Designing a minibinder for a CHAD domain-containing protein

The target is a CHAD domain-containing protein from Planctomycetia, possibly a single domain of it. The site is mostly helical and mixes charged side chains with nonpolar ones.

Target sequence: MRSSPVASTLALNPLKNPSYPARTHFGERPALEARIKACDEKLGAVRRKFALLGNHPRRADYAKLVFQLQGARDQFADAAYRMVREAGGLYHEDHERLEVAERAFSFILRRWDAVAP

Starting binder, 79 residues: SIEEWERRFDRVLAAFLDYLRRQGDPFYGRLAELARAENRVFLARARKGGTPPEEHLERFRRFVVVLAGPPELREEFRV

Here is the predicted structure of the unmutated complex.
Amino acid sequence: MRSSPVASTLALNPLKNPSYPARTHFGERPALEARIKACDEKLGAVRRKFALLGNHPRRADYAKLVFQLQGARDQFADAAYRMVREAGGLYHEDHERLEVAERAFSFILRRWDAVAP
Amino acid sequence: SIEEWERRFDRVLAAFLDYLRRQGDPFYGRLAELARAENRVFLARARKGGTPPEEHLERFRRFVVVLAGPPELREEFRV
Repeated sequence: MRSSPVASTLALNPLKNPSYPARTHFGERPALEARIKACDEKLGAVRRKFALLGNHPRRADYAKLVFQLQGARDQFADAAYRMVREAGGLYHEDHERLEVAERAFSFILRRWDAVAP
Repeated sequence: SIEEWERRFDRVLAAFLDYLRRQGDPFYGRLAELARAENRVFLARARKGGTPPEEHLERFRRFVVVLAGPPELREEFRV
């Protein structure tokens, strides 16, 4: 079920106004929020597994991956929220930035899955 | 300025890519290529009239430095 905008913000934020034609720019908001949530769930799982390592001999290497994964998630979320706040993707670079950040997140996660105990 | 930042970042990124290539781990090489792509897209966006957010630049810089560049490069980019 699609999330409804809050009535108190409809006139101030066109992305929150259901009467706006959002097909091109604003129809992507729920999908972007779901993608951020998916990254957060995966990052959370990684952080929980990292917390269980204790004094593992390779702890510093795993910490670097966790830091990089967090950084990639933050870059993705920033790109996604800028698309929403700035009337969504008026420049193709906004979309390209989102894609590159998500690709980096997935790439780092794949490495974690391959090397973490 | 954006031009100064671009020159500094390009220099450091090139050194990171060379260092990572010498390490022989394709993961770091591929990650550095993704960081380069992000930087190019970010700068192209900034040139079209967007002001790059300082927080984005700081996170991106830390992302690149933590890719395990040589210690001297990591110190140069400590904030």

All structures and binding effects described here are computed, not measured. Each step alters the baseline, the best design so far.

1. Q: Binder Asp25 forms a salt bridge with target Arg111, Leu31 touches target Phe107 and Ile108, and Ala37 and Glu38 meet target Val100. Would D25S/L31Q/A37M/E38H tighten or loosen the predicted grip?

A: Loosen it greatly. No reliable bound arrangement emerges. Lost charge pairing or added bulk could be responsible, but the replacements cannot be judged separately.

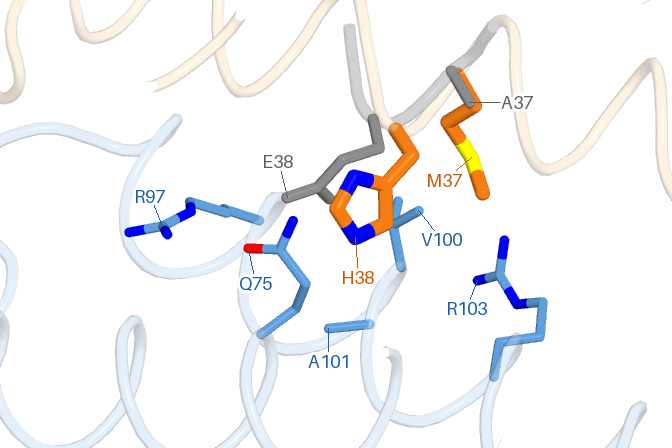
E38H and A37M overlaid on the earlier pose near target Arg97, Val100 and Ala101, with old side chains gray, new ones orange and target residues blue. Dashes in these pictures mark polar contacts in a single prediction; the text counts only contacts that most of the models share.

2. Q: Binder Ala37 rests against target Val100. If you tried A37Y, what outcome for binding would you anticipate?

A: A large predicted decline. The binder's placement becomes uncertain, perhaps because a ring cannot fit where a methyl group sits.

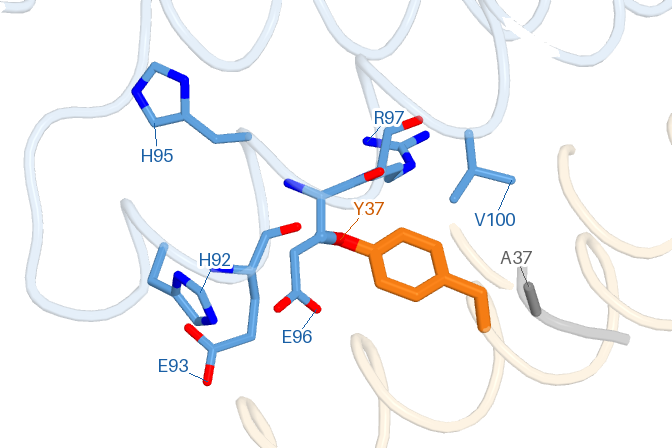
A37Y near target Glu96, Arg97 and Val100.

3. Q: At that same contact with target Val100, is A37S enhancing, neutral or detrimental for predicted affinity?

A: Strongly detrimental, again without a dependable pose. Serine is small but polar and less helix-friendly, so this position seems to need both small size and nonpolar character.

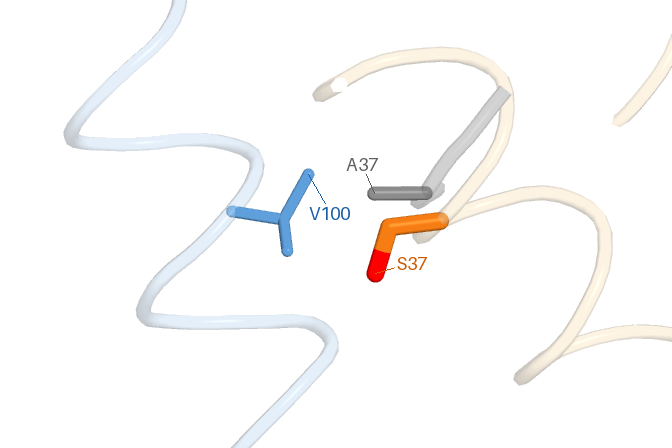
A37S beside target Val100.

4. Q: Binder Asp25, in a loop, pairs with target Arg111. Would D25P tighten or loosen the modelled grip?

A: Loosen it sharply, leaving the docking unresolved. Proline removes the charge and restricts the backbone, and either could matter.

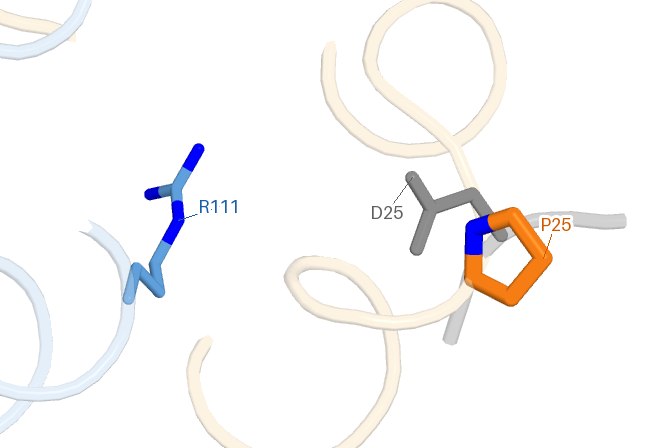
D25P beside target Arg111.

5. Q: Binder Val41 lies against target Glu93, Glu96 and Arg97. What would you anticipate from V41H?

A: A steep decline in predicted binding. No trustworthy complex results, possibly because the imidazole ring crowds these long side chains.

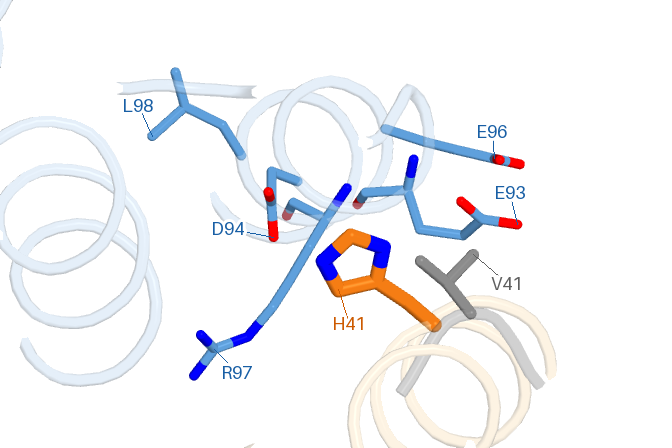
V41H overlaid on the earlier pose near target Glu93, Glu96 and Arg97.

6. Q: Binder Phe27, Arg30 and Leu31 gather around target Phe107, with Phe27 also reaching target Leu65, Ile108 and Arg111. Binder Phe63 grazes target Gln68 and Ile108. How would you classify F27E/R30F/L31H/F63Y?

A: Detrimental to predicted affinity, with no settled pose. Rearranging so much nonpolar surface may spoil the fit, though no one replacement can be blamed.

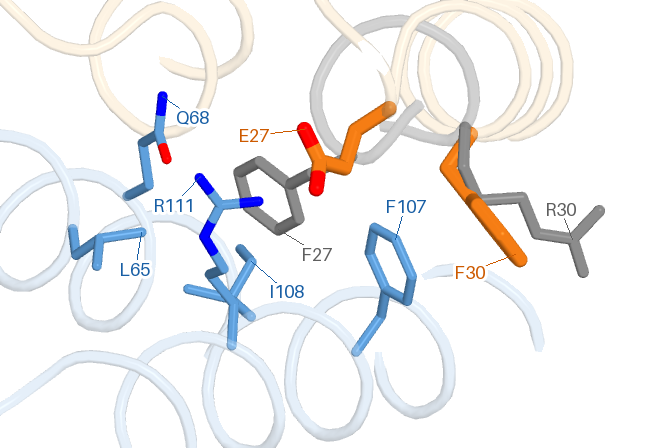
F27E and R30F overlaid on the earlier pose near target Phe107, Ile108 and Arg111.

7. Q: Binder Leu31 touches target Phe107 and Ile108, and Ala44 touches target Glu93. Binder Arg45 and Arg59 pair with target Asp94 and Asp78, respectively. Would L31I/A44H/R45Q/R59L tighten or loosen the computed grip?

A: Loosen it considerably. The binder finds no convincing position. Removing the arginines' salt bridges is a plausible cause, untested on its own.

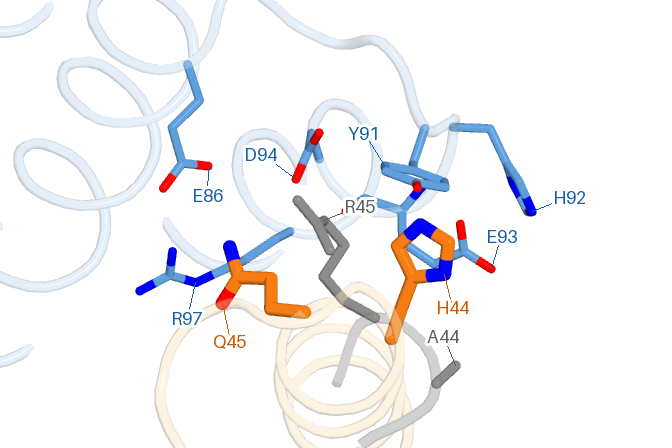
R45Q and A44H overlaid on the earlier pose near target Tyr91, Glu93 and Asp94.

8. Q: Binder Asp25 and Arg59 pair with target Arg111 and Asp78, Leu31 meets target Phe107 and Ile108, and Leu67 brushes target Gln68. What would you expect from D25N/L31E/R59Y/L67Y?

A: A large predicted decline, with the bound geometry in doubt. Giving up salt bridges while putting a charge against nonpolar residues may explain it.

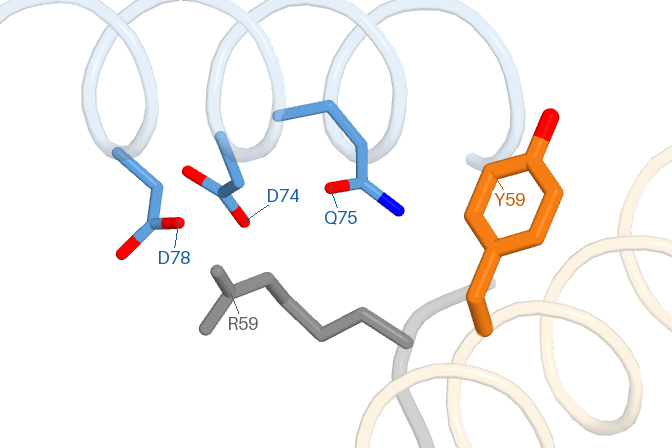
R59Y overlaid on the earlier pose near target Asp74, Gln75 and Asp78.

9. Q: Binder Arg30 leans on target Phe107. Is R30E enhancing, neutral or detrimental for predicted affinity?

A: Strongly enhancing, and R30E enters the baseline. Glu30 keeps the Phe107 contact and adds a salt bridge to target Arg110. The pose shifts, bringing binder Phe63 onto target Ala104, while binder Phe27 leaves target Leu65 and Leu31 leaves target Ile108. The likely benefit is an acid replacing a base beside a positive patch.

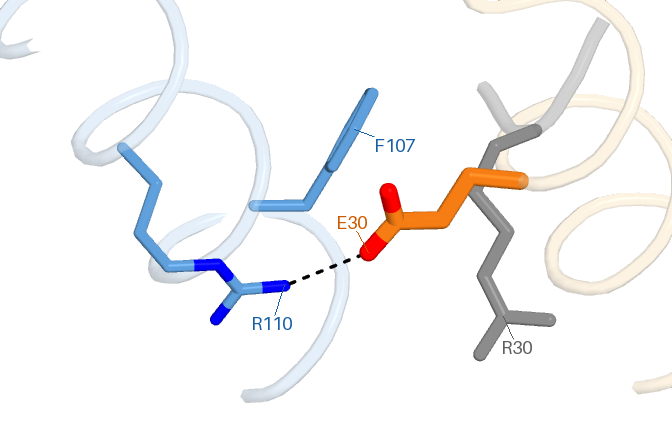
R30E with target Phe107 and Arg110.

10. Q: In this baseline, binder Glu55 pairs with target Arg82. Would E55S tighten or loosen the predicted grip?

A: Neither, likely, so Glu55 stays. Ser55 makes no lasting target contact. The bridge may be worth little, or its loss may be offset as binder Arg45 moves away from like-charged target Arg97.

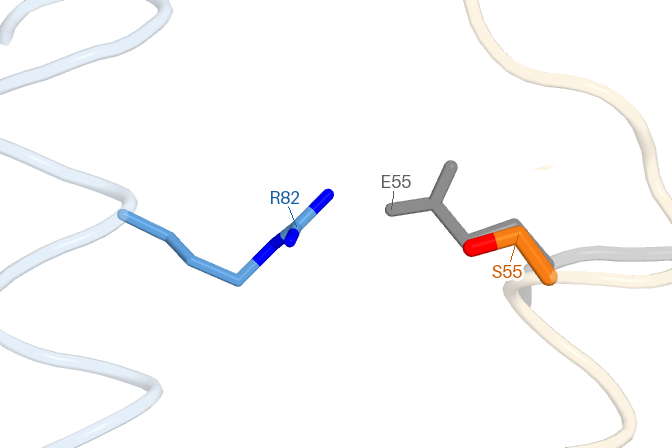
E55S beside target Arg82.

11. Q: Binder Phe27 now touches target Phe107 and Arg111. If you tried F27D, what would you anticipate?

A: An improvement in predicted binding, and the baseline adopts it. Asp27 still touches Phe107 and forms a salt bridge with Arg111, while binder Phe63 gains contact with target Val100. Charge pairing seems worth more here than an aromatic ring. The acid at this position in step 6 came with other replacements and a different baseline, so it was no clean test.

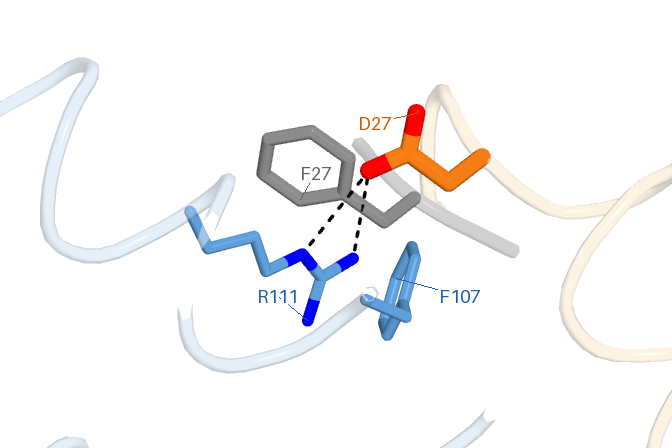
F27D with target Phe107 and Arg111.

12. Q: Binder Val41 still contacts target Glu93, Glu96 and Arg97. How would you classify V41A?

A: Neutral for predicted affinity, and Val41 is kept. Ala41 reaches only Arg97, suggesting that valine's additional contacts contribute little.

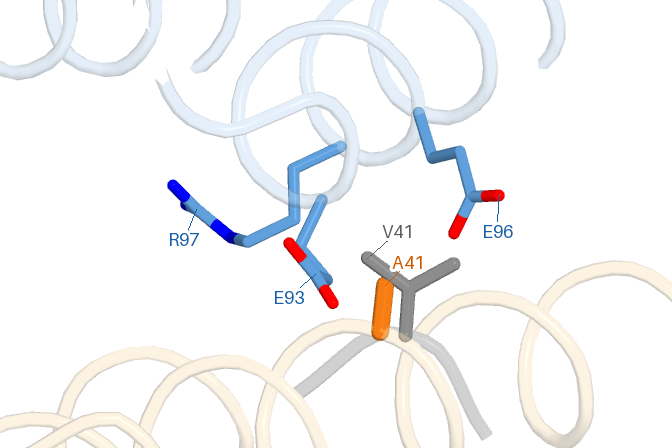
V41A with target Glu93, Glu96 and Arg97.

13. Q: Binder Glu38 sits against target Val100. Would E38W tighten or loosen the modelled grip?

A: Loosen it greatly. Trp38 spreads across target Arg97, Val100 and Ala101, but binder Arg62 loses a backbone hydrogen bond with target Gln75, and binder Phe63 leaves Val100. The rigid indole may gain its contacts by displacing its neighbors.

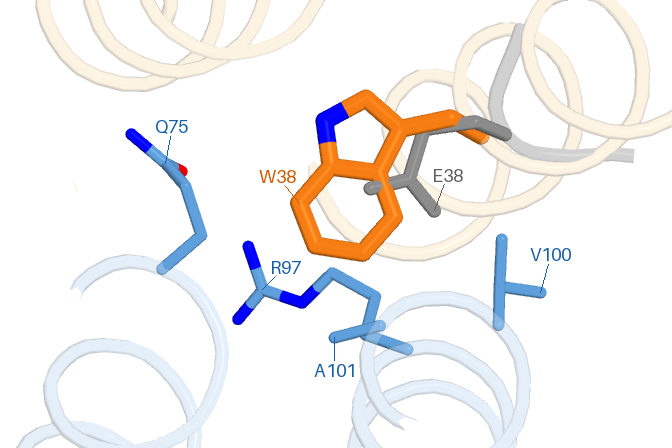
E38W with target Gln75, Arg97, Val100 and Ala101.

14. Q: With binder Val41 against target Glu93, Glu96 and Arg97, what would you anticipate from V41K?

A: A large predicted decline. Lys41 forms a salt bridge with Glu96, but loses Glu93 and puts a positive charge by Arg97. Taken with the histidine and alanine results, this suggests a spot suited to small, nonpolar side chains.

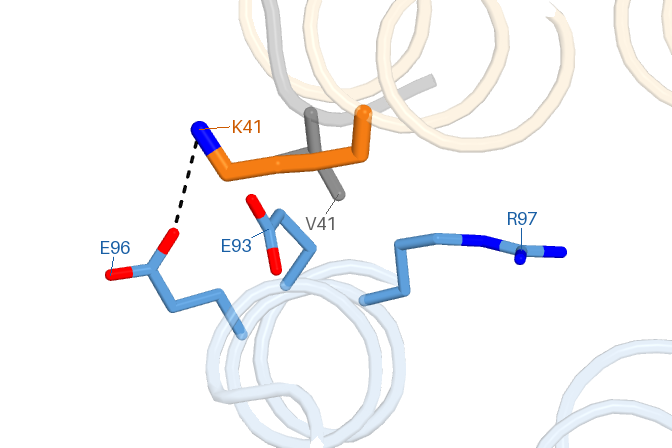
V41K with target Glu93, Glu96 and Arg97.

15. Q: Binder Leu31 touches target Phe107. Is L31M enhancing, neutral or detrimental for predicted affinity?

A: Neutral, so Leu31 remains. Met31 holds the same contact, while binder Leu34 gains target Ala104 and binder Leu67 gains Phe107. Either nonpolar side chain appears adequate.

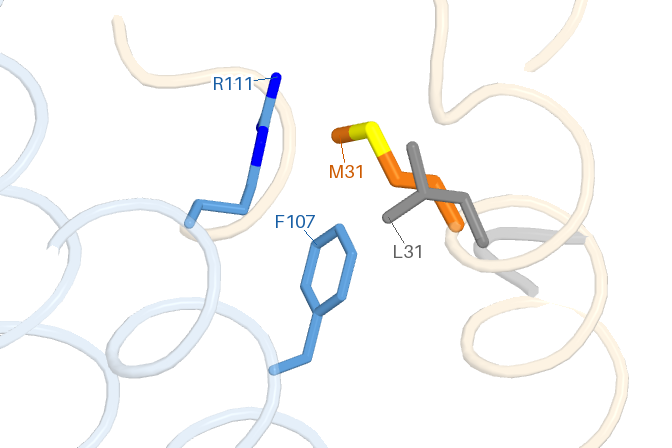
L31M with target Phe107 and Arg111.

16. Q: Binder Glu38 meets target Val100, and binder Lys48 touches target Tyr91 and pairs with target Glu93. Binder Gly29 and Arg74 make no persistent target contact. Would G29A/E38M/K48R/R74Y tighten or loosen the predicted grip?

A: Tighten it, and all four replacements are carried forward. Met38 covers target Arg97, Val100 and Ala101, Arg48 keeps lysine's partners, and Ala29 and Tyr74 stay off the target. Binder Glu55 loses its bridge to target Arg82. Flexible methionine may fit where tryptophan is too bulky, and alanine may steady the helix, but neither effect is isolated.

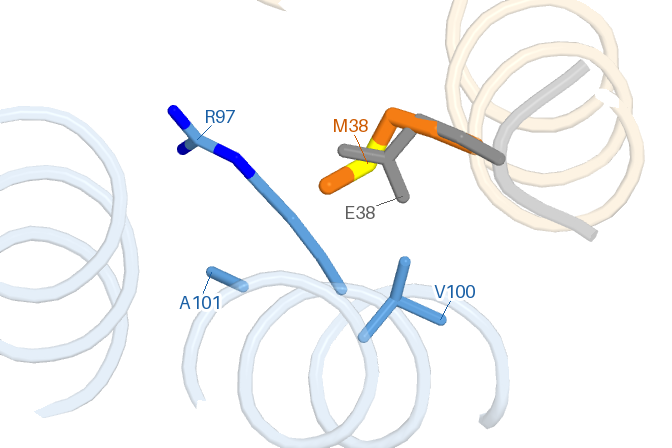
E38M with target Arg97, Val100 and Ala101.

The best design overall carries F27D/G29A/R30E/E38M/K48R/R74Y. Its predicted binding is far better than the starting design's, and its interface is modelled with confidence.

Final binder: SIEEWERRFDRVLAAFLDYLRRQGDPDYAELAELARAMNRVFLARARRGGTPPEEHLERFRRFVVVLAGPPELYEEFRV

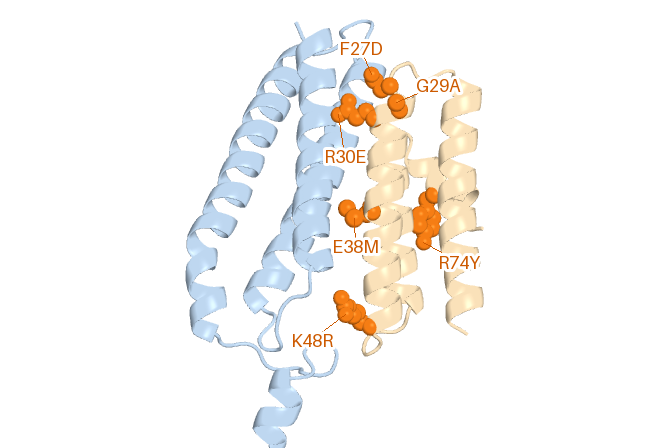
The final complex, with the target pale blue, the binder pale orange and side chains that differ from the start as orange spheres.

The predictions favor acids at binder positions 25, 27 and 30, facing target Arg110 and Arg111, with the clearest evidence at 27 and 30. Along the middle of the site, they favor nonpolar side chains: leucine or methionine at 31 against target Phe107, alanine at 37 against target Val100, and valine or alanine at 41 against target Arg97. Methionine at 38 and basic residues at 45, 48 and 59, which pair with target Asp94, Glu93 and Asp78, belong to the best design but are not tested singly.

The predictions argue against proline at binder position 25, tyrosine or serine at 37, tryptophan at 38, and histidine or lysine at 41. An added contact or salt bridge appears to help only where the side chain also suits the space and the charges around it.